The part of the target that the binder covers is mostly helical, with a loop at one end. The target is an ArnR1-like winged helix-turn-helix domain-containing protein from Candidatus Bathyarchaeota archaeon, and the stretch used here may be one domain of it.

Target sequence: MVPKKMKRRSKLEIYLDILEAVSKTGKLTHIGNMANLSWKDAVKHLEFLKNKGFVETVKTGNGREEYKLTQKGYEALETLQKITDALAPKLTY

Two helical stretches form most of this surface, one around Leu16 to Lys24 and the other from Gln71 to Asp85. The loop from Ala88 to Tyr93 completes it. Acids are plentiful (Asp17, Glu20, Glu75, Glu78, Asp85), lysines sit among them (Lys24, Lys82, Lys90), and Leu16, Tyr74 and Leu77 offer greasier spots. The binder is a nanobody, a single antibody domain that usually grips its target through three loops, CDR1, CDR2 and CDR3. Its residues are numbered straight along the chain.

Starting binder: QVQLQESGGGLVQAGGSLRLSCAVSGIAVSRANNYWYRQAPGKQRELVAIISPTGRIYYADSAKGRFTISRDNTKNTVYLQMDNLKPEDTAVYYCNAYAERRFYWGQGTQVTVSS

This is the structural model for those sequences.
């Protein structure tokens, strides 16, 4: 059995992963799984992002609460991804 | 290689309708966030609408009630139906896709709405 390697992400990396997840799904459990976060940490970071205006909550047709990116949230995701692409090693064909 | 190609732009009278198409190759539209943006002369690029891989949709306030984003997974194409067009909708419209942590852009299609 290979020991599990602990790797700590910066808060900015965590928020990028969360914004990307919310762009794809609104369900808390899916967001947490995609961003590799416990449900507690996912809720904490999502509430922070909501308070900053990057995400919002909406009710679905069945009354469940889901997360969505605001326009500010999509702009932040695009900006962070452009910077990440610019700093990534070149792809070789 | 991923490629996006917009079509369906043109000149239309105010109150009219247009349907823009974004043909995508190299990725499945069902696995991407697909966006429509627009840029009018002298203005910054503006987000219009998004459809997510799971079918979640976002509209900017300027588009709500008049524009409809959709996709056809069998044709691998994303659409923007624009109804009740106004002169202020005049812009170059761009589709893009976000997949596998990368953005892919089309070249744009001109929409001109005359009064």
């Amino acid at each position: 059995m290979v020991p599990k390697k602990m790797k700590r992400r910066s808060k900015l990396e965590i928020y990028l992963d969360i914004l990307e997840a919310v762009s794809k799904t609104g369900k808390l459990t899916h967001i947490g799984n995609m961003a590799n976060l416990s449900w507690k940490d996912a809720v904490k970071h999502l509430e922070f992002l909501k308070n900053k205006g990057f995400v919002e909550t909406v009710k679905t047709g069945n009354g469940r609460e889901e997360y969505k990116l605001t326009q500010k949230g999509y702009e932040a995701l695009e900006t962070l991804q452009k910077i990440t692409d610019a700093l990534a090693p070149k792809l070789t064909y | 290689q991923v490629q996006l190609q917009e079509s369906g732009g043109g000149l239309v009278q105010a109150g009219g309708s247009l349907r823009l198409s974004c043909a995508v190759s190299g990725i499945a539209v069902s696995r991407a966030n697909n966006y429509w943006y627009r840029q009018a002369p002298g203005k910054q690029r503006e987000l219009v609408a998004i459809i997510s891989p799971t079918g979640r949709i976002y509209y900017a306030d300027s588009a709500k009630g008049r524009f409809t984003i959709s996709r056809d997974n069998t044709k691998n194409t994303v659409y923007l139906q624009m109804d009740n067009l106004k002169p202020e909708d005049t812009a170059v419209y761009y589709c893009n896709a976000y997949a596998e942590r990368r953005f892919y852009w089309g070249q744009g299609t001109q929409v001109t709405v005359s009064s």

Every structure and every effect described here is computed by a prediction model, and no experiment has confirmed any of them. The model finds no placement of the starting binder that it trusts, so at first there are no contacts to reason from. Each mutant is compared with the current lead, which at the outset is this starting binder.

S52I+R56W: probably looser than the current lead. Both replacements are in CDR2, where Ile52 swaps a small polar side chain for a greasy one and Trp56 swaps a positive charge for a large aromatic ring. Neither binder has a trustworthy placement, so the contacts cannot explain the drop. The lead stays as it was.

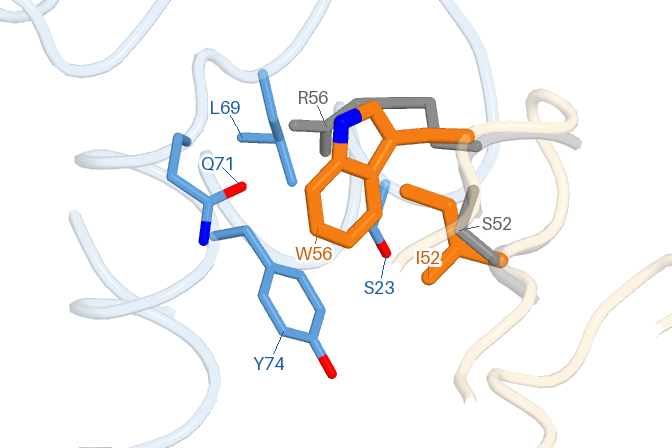
The S52I and R56W replacements in close-up, old side chains gray, new ones orange and target residues Ser23, Leu69, Gln71 and Tyr74 blue, with the old binder laid onto the new pose. Dashes in these pictures mark polar contacts in a single prediction; the text goes by what most predictions agree on, which may be fewer bonds.

Seemingly, the S52G+Y98T+R101Y mutant's affinity for the target is also lower than that of the current lead. Gly52 removes a CDR2 side chain, while in CDR3 Thr98 is much smaller than tyrosine and Tyr101 gives up arginine's charge. Again there is no reliable placement before or after, and the three effects cannot be separated. The lead is unchanged.

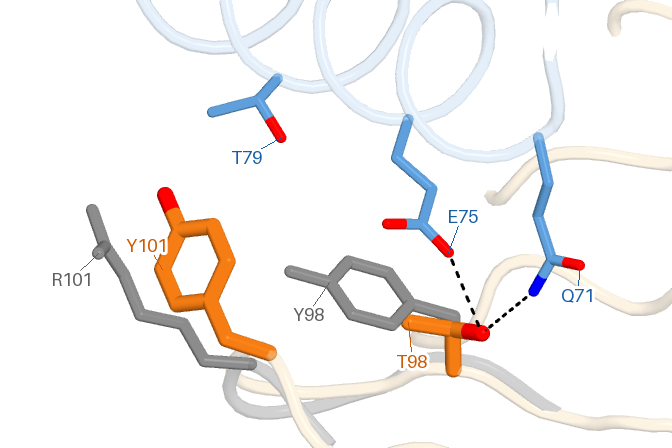
The Y98T and R101Y replacements near target residues Gln71, Glu75 and Thr79, with the old binder laid onto the new pose.

If T54N is applied to the binder, binding is predicted to go up. This single replacement is in CDR2. Thr54 had no readable contact, whereas the side chain of Asn54 hydrogen-bonds to the backbone of the target's Lys24. Asparagine's longer, polar amide may suit that spot better than threonine's short hydroxyl. The T54N mutant becomes the current lead, and its contacts can now be read.

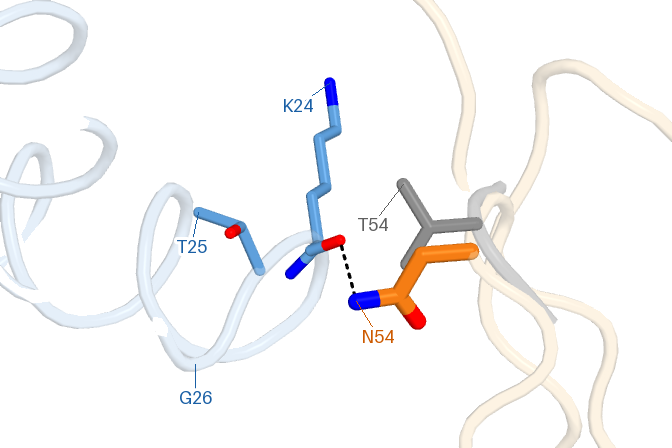
The T54N replacement near target residues Lys24, Thr25 and Gly26.

With Y98K, the binder may well bind the target far less avidly. In the lead, Tyr98 of CDR3 hydrogen-bonds to Glu20 and lies against Glu20 and Gln81. A lysine might look attractive beside an acid, yet the model no longer settles on a placement. Charge alone evidently does not replace what tyrosine does here, though the contacts cannot say more. The lead stands.

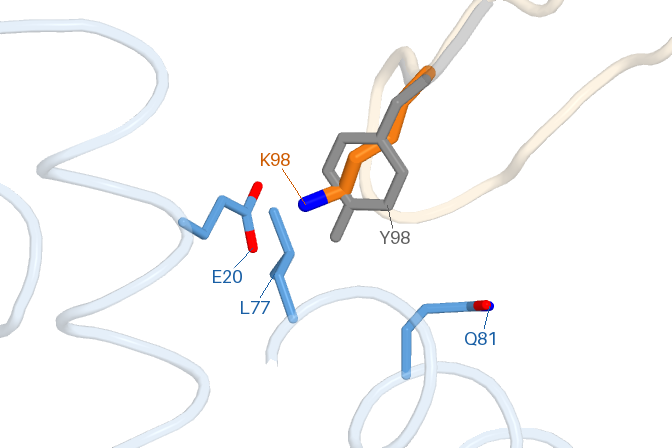
The Y98K replacement near target residues Glu20, Leu77 and Gln81, with the mutant laid onto the earlier design's pose.

N33T+Y58F+R101I: probably much looser than the current lead. Asn33 (CDR1) hydrogen-bonds to Ser23, and Tyr58 (CDR2) hydrogen-bonds to Gln71 and rests on it. Arg101 (CDR3) touches Leu16, forms salt bridges with Asp17 and Glu20, and hydrogen-bonds to Gln81 through its backbone. The mutant has no dependable placement. Isoleucine cannot form those salt bridges, which may matter, but the replacements came together and share the blame. The lead is kept.

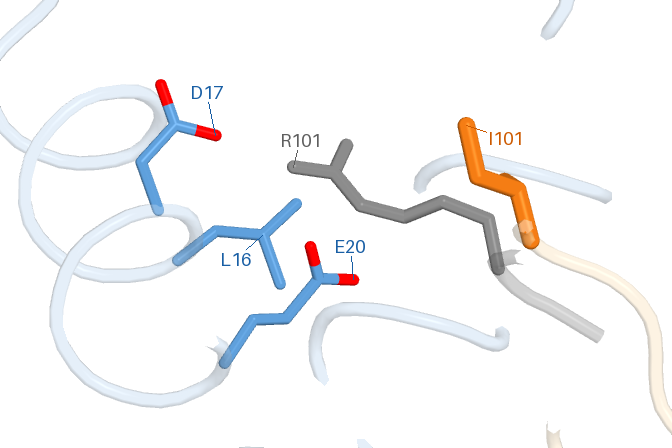
The R101I replacement near target residues Leu16, Asp17 and Glu20.

Seemingly, the N54Y+R101T mutant's affinity is far lower than that of the current lead. Tyr54 takes the place of the asparagine that reaches Lys24's backbone, and Thr101 takes the place of the arginine paired with Asp17 and Glu20. Threonine carries no charge to offer those acids, a likely part of the loss, but the bulky Tyr54 may contribute too. The lead does not change.

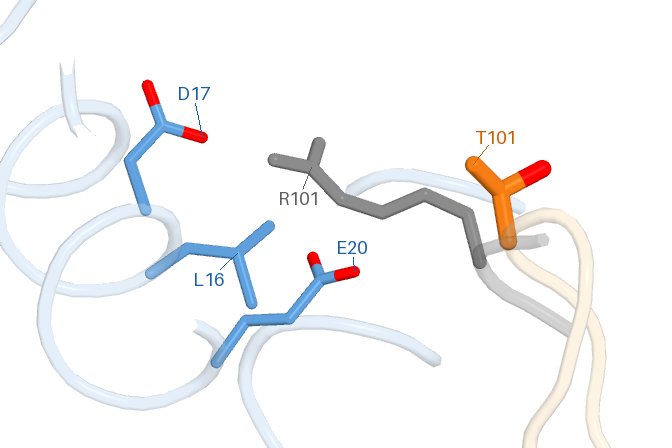
The R101T replacement near target residues Leu16, Asp17 and Glu20, with the mutant laid onto the earlier design's pose.

If R56I+F103L is applied to the binder, binding is predicted to go down sharply. In the lead, Arg56 (CDR2) pairs with the acid Glu66, and Phe103 (CDR3) lies across Glu78 and Gln81. Ile56 cannot keep the salt bridge, and Leu103 is greasy but lacks the flat ring. Which replacement does the harm is not resolved. The lead remains.

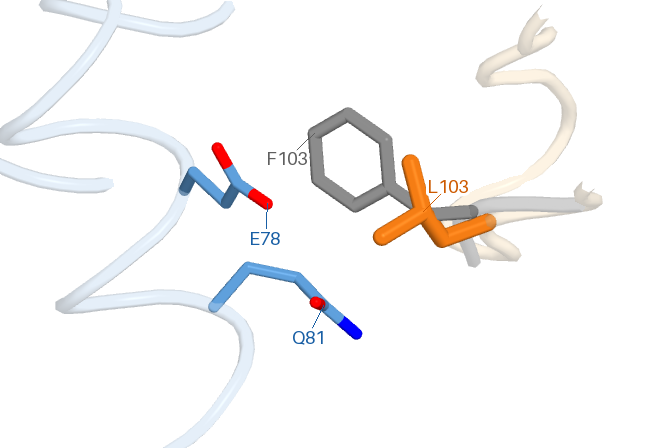
The F103L replacement near target residues Glu78 and Gln81, with the mutant laid onto the earlier design's pose.

With N54G+Y98L+R102Y, the binder may well bind the target far less avidly. Three polar links are at stake: Asn54 to Lys24's backbone, Tyr98 to Glu20, and a salt bridge from Arg102 (CDR3) to Asp85. Glycine and leucine have no polar side-chain group, and tyrosine lacks arginine's positive charge, so losing these links probably hurts, in unknown shares. The lead holds.

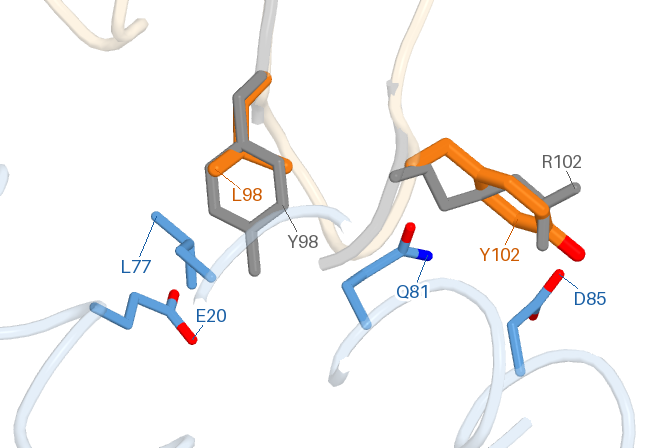
The Y98L and R102Y replacements near target residues Glu20, Leu77, Gln81 and Asp85, with the mutant laid onto the earlier design's pose.

I57T+R101K: probably much tighter than the current lead. Ile57 (CDR2) had no steady contact, and Thr57 only grazes Tyr74. Lys101 keeps the salt bridges with Asp17 and Glu20 but gives up arginine's contacts with Leu16 and Gln81. The whole binder also shifts: Tyr35 now hydrogen-bonds to Gln81 and, with Leu47, rests on Glu78, while Asn33's hydrogen bond to Ser23 and Arg45's salt bridge with Glu78 disappear. Contacts are both won and lost, so they do not fully explain so large a gain, and neither replacement can claim it alone. This mutant becomes the current lead.

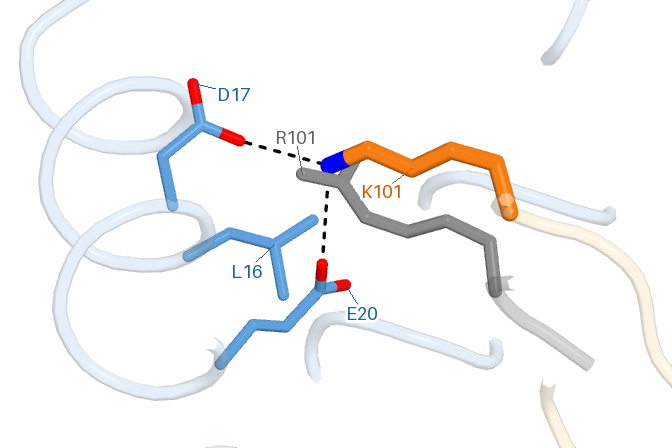
The R101K replacement near target residues Leu16, Asp17 and Glu20.

Seemingly, the N33S+P53E+T57M mutant's affinity is far lower than that of the current lead. Glu53 (CDR2) gains a salt bridge with Lys24, but it no longer touches Ser23 as Pro53 did. Ser33 and Met57 lose the light contacts of Asn33 and Thr57. The pose moves, and the neighboring Ser52 loses its hold on Tyr74. One new salt bridge apparently does not pay for this disruption, whose source among the three is unclear. The lead stays.

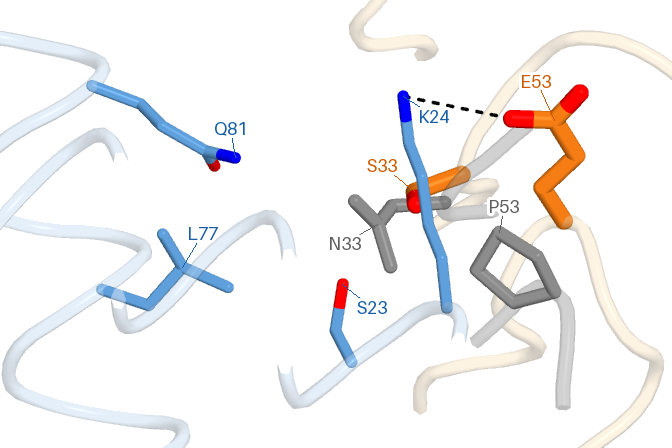
The P53E and N33S replacements near target residues Ser23, Lys24, Leu77 and Gln81.

If F103Q is applied to the binder, binding is predicted to go down sharply. In the current pose Phe103 covers Gln81, Lys82 and Asp85, whereas Gln103 touches only Asp85. This is a lone replacement, so the effect belongs to it, and the reduced contact may account for part of it. The lead is retained.

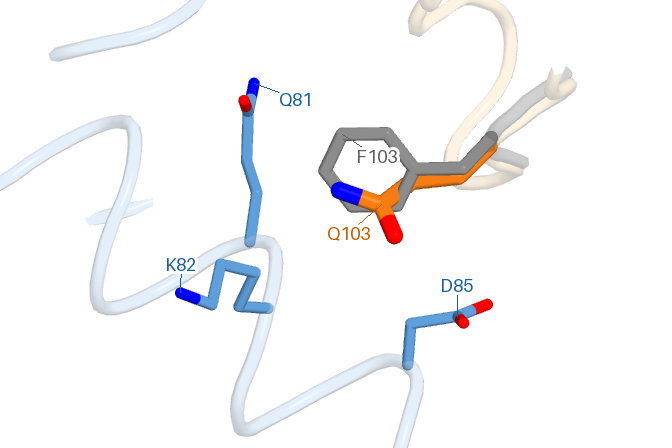
The F103Q replacement near target residues Gln81, Lys82 and Asp85.

With P53D+Y98Q, the binder may well bind the target far less avidly. Pro53 rests on Ser23 and Lys24, and Tyr98 holds Glu20 and Gln81. Asp53 brings an acid near Lys24, and Gln98 is polar but has no ring. The model trusts no placement of the mutant, so the contacts do not show which replacement is responsible. The lead is unchanged.

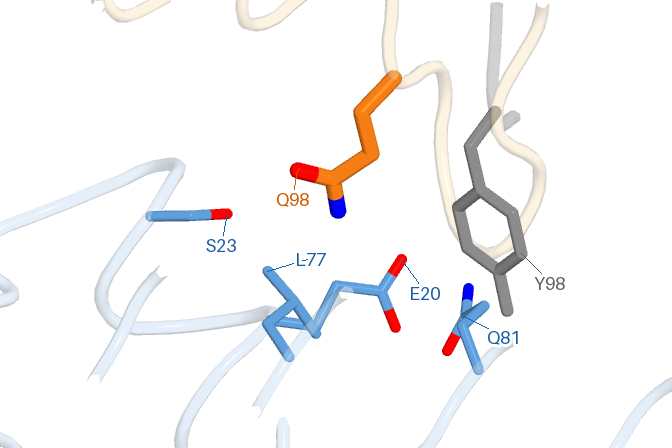
The Y98Q replacement near target residues Glu20, Ser23, Leu77 and Gln81.

F103E: probably much looser than the current lead. The replacement trades Phe103's broad contact with Gln81, Lys82 and Asp85 for a negative charge. Lys82 might welcome an acid, but Asp85 should repel one, and that repulsion may contribute. With no reliable placement, the reason stays tentative. The lead stands.

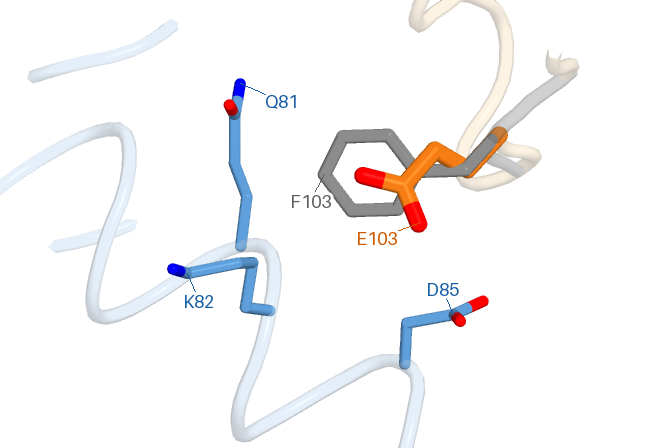
The F103E replacement near target residues Gln81, Lys82 and Asp85, with the mutant laid onto the earlier design's pose.

Seemingly, the N33Q+N54Y+Y58W mutant's affinity is far lower than that of the current lead. Asn54 is now deeply engaged: its side chain hydrogen-bonds to the backbone of Val22 and Ser23, its own backbone bonds to Ser23's, and it lies against Ser23 and Lys24. Tyr58 rests on Gln71, Tyr74 and Glu75 and hydrogen-bonds to Glu75. All three new side chains are larger, so crowding is a plausible cause, but no single one can be blamed. The lead is kept.

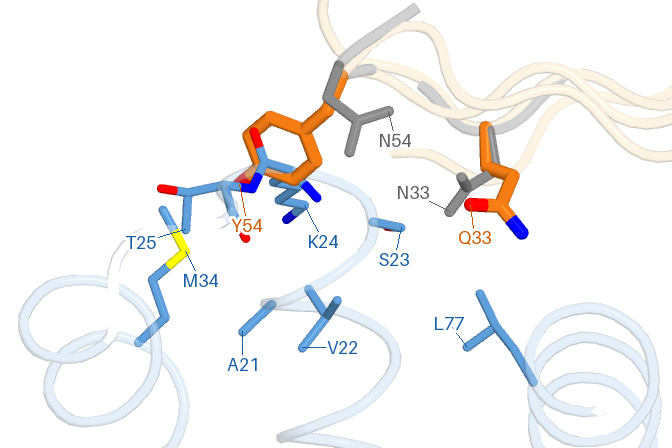
The N54Y and N33Q replacements near target residues Ala21, Val22, Ser23, Lys24, Thr25, Met34 and Leu77, with the mutant laid onto the earlier design's pose.

If R56G is applied to the binder, binding is predicted to go up. Since the pose shifted, Arg56 no longer pairs with Glu66 but lies against Lys68, positive beside positive. Gly56 removes that charge, and its backbone hydrogen-bonds to Tyr74. Relief from repulsion is a reasonable inference. The R56G mutant becomes the current lead.

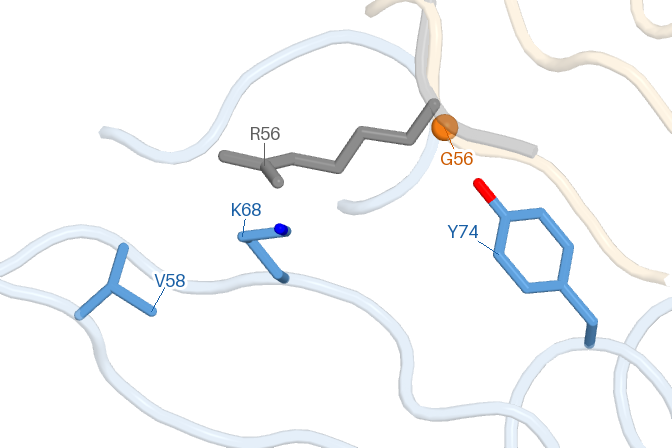
The R56G replacement near target residues Val58, Lys68 and Tyr74.

With N33T+S52A+F103G, the binder may well bind the target more avidly. Thr33 keeps the light touch on Ser23, Leu77 and Gln81. Ala52 loses serine's hydrogen bonds to Tyr74 and Ser23's backbone but still rests on both residues. Gly103 gives up phenylalanine's wide contact, and its backbone hydrogen-bonds to Asp85. Nearby, Lys101 reaches Thr84, and Arg102's side chain hydrogen-bonds to Pro89's backbone. These new CDR3 links may offset the lost ring, but the gain belongs to the set. This mutant becomes the current lead.

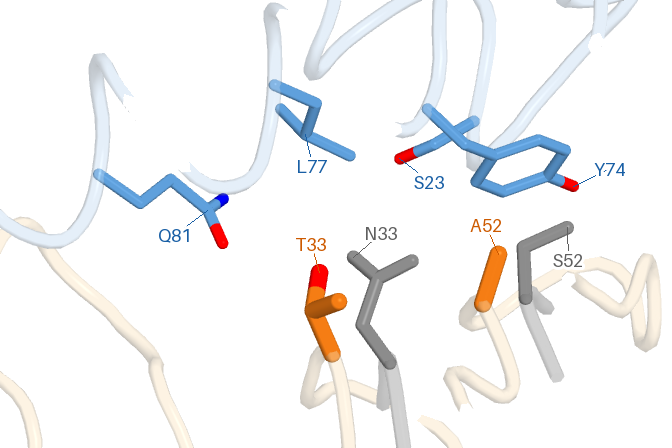
The S52A and N33T replacements near target residues Ser23, Tyr74, Leu77 and Gln81.

N96Q+G103L: probably looser than the current lead. Residue 96 (CDR3) has no steady contact with either side chain. Leu103 lies against Lys82 and Asp85 but loses glycine's backbone hydrogen bond, and the links from Lys101 to Thr84 and Arg102 to Pro89 go too. Greasy contact seems a poor exchange for these polar ones, although N96Q is not ruled out as a contributor. The lead remains.

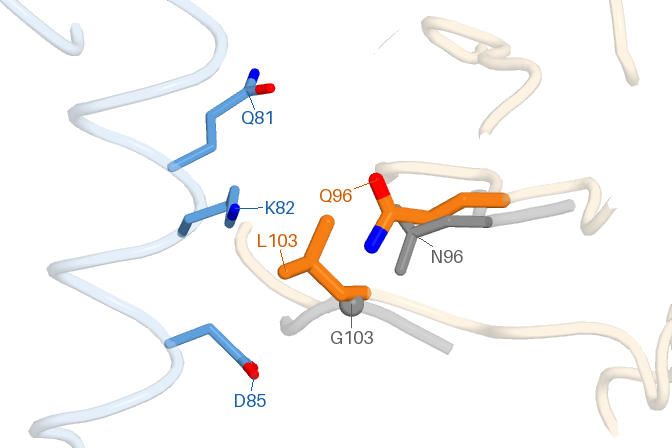
The G103L and N96Q replacements near target residues Gln81, Lys82 and Asp85.

Seemingly, the Y35F mutant's affinity is far lower than that of the current lead. The two side chains differ by a single hydroxyl. Phe35 (CDR1) still rests on Glu78 and Gln81, but the hydrogen bond to Gln81 is gone, and the CDR3 links to Thr84, Pro89 and Asp85 vanish with it. The missing hydroxyl is the likely trigger, though how it disturbs CDR3 is not clear. The lead does not change.

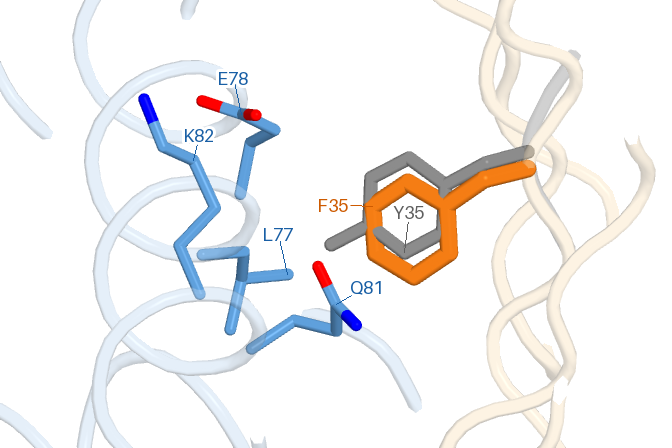
The Y35F replacement near target residues Leu77, Glu78, Gln81 and Lys82.

If Y98D is applied to the binder, binding is predicted to go down sharply. Tyr98 hydrogen-bonds to Glu20 and rests on Gln81. Asp98 would set acid against acid at Glu20, and in the model the binder takes up a different pose, with Asp98 paired to Arg64 instead. Repulsion from Glu20 may help to drive it away. The lead is retained.

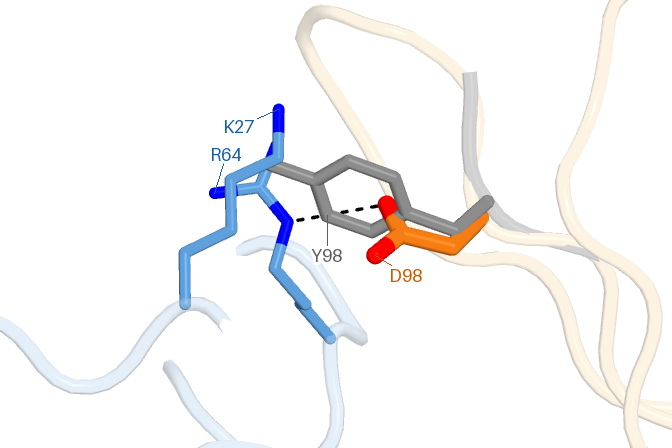
The Y98D replacement near target residues Lys27 and Arg64, with the old binder laid onto the new pose.

The best design overall is therefore the N33T+S52A+F103G mutant, which also carries T54N, R56G, I57T and R101K from earlier leads. It is predicted to bind far more tightly than the starting binder, and the model is confident of its placement.

Best binder: QVQLQESGGGLVQAGGSLRLSCAVSGIAVSRATNYWYRQAPGKQRELVAIIAPNGGTYYADSAKGRFTISRDNTKNTVYLQMDNLKPEDTAVYYCNAYAEKRGYWGQGTQVTVSS

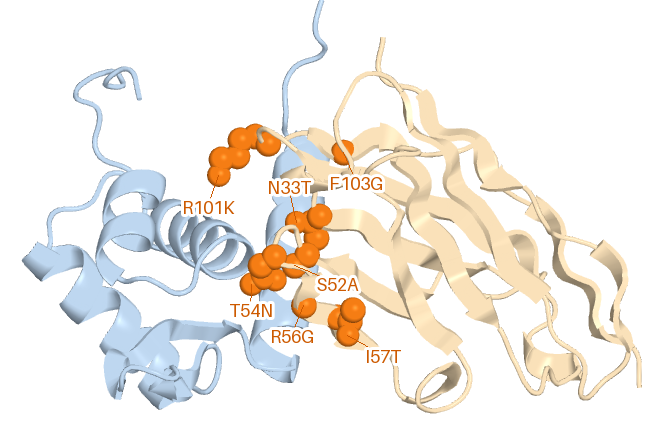
The whole final complex, with the target in pale blue, the binder in pale orange and the side chains that differ from the start as orange spheres.

What does this target want from a binder? The predictions favor a polar grip on its acid-lined helices, supported by snug contact with Tyr74 and Glu78. At position 101 they favor a long, positive side chain facing Asp17 and Glu20. Lysine is in the best design, and the uncharged replacements all fared worse, though always in company. At 98 they favor tyrosine, which pairs a ring with a hydrogen bond to Glu20: lysine and aspartate each fail alone, and threonine, leucine and glutamine fail in combinations. Tyrosine at 35 needs its hydroxyl, as Y35F shows by itself.

In CDR2, asparagine at 54 is favored for its reach to the backbone around Val22 to Lys24. It beats threonine outright, while tyrosine and glycine appear only in losing combinations. Proline at 53 and tyrosine at 58 also look worth keeping, on similarly mixed evidence. Small residues suit 52 and 56 in the final pose, with the case for glycine at 56 the cleaner one, since it removes a positive charge near Lys68. Position 103 is subtler: glycine works there as part of a set, whereas glutamine and glutamate each do harm when replacing phenylalanine alone.

The predictions therefore advise against acids facing Glu20, positive charge beside Lys68, and bulk at 54. They also advise against judging a replacement by one attractive new contact, because Glu53 gained a salt bridge and its mutant still fell far behind.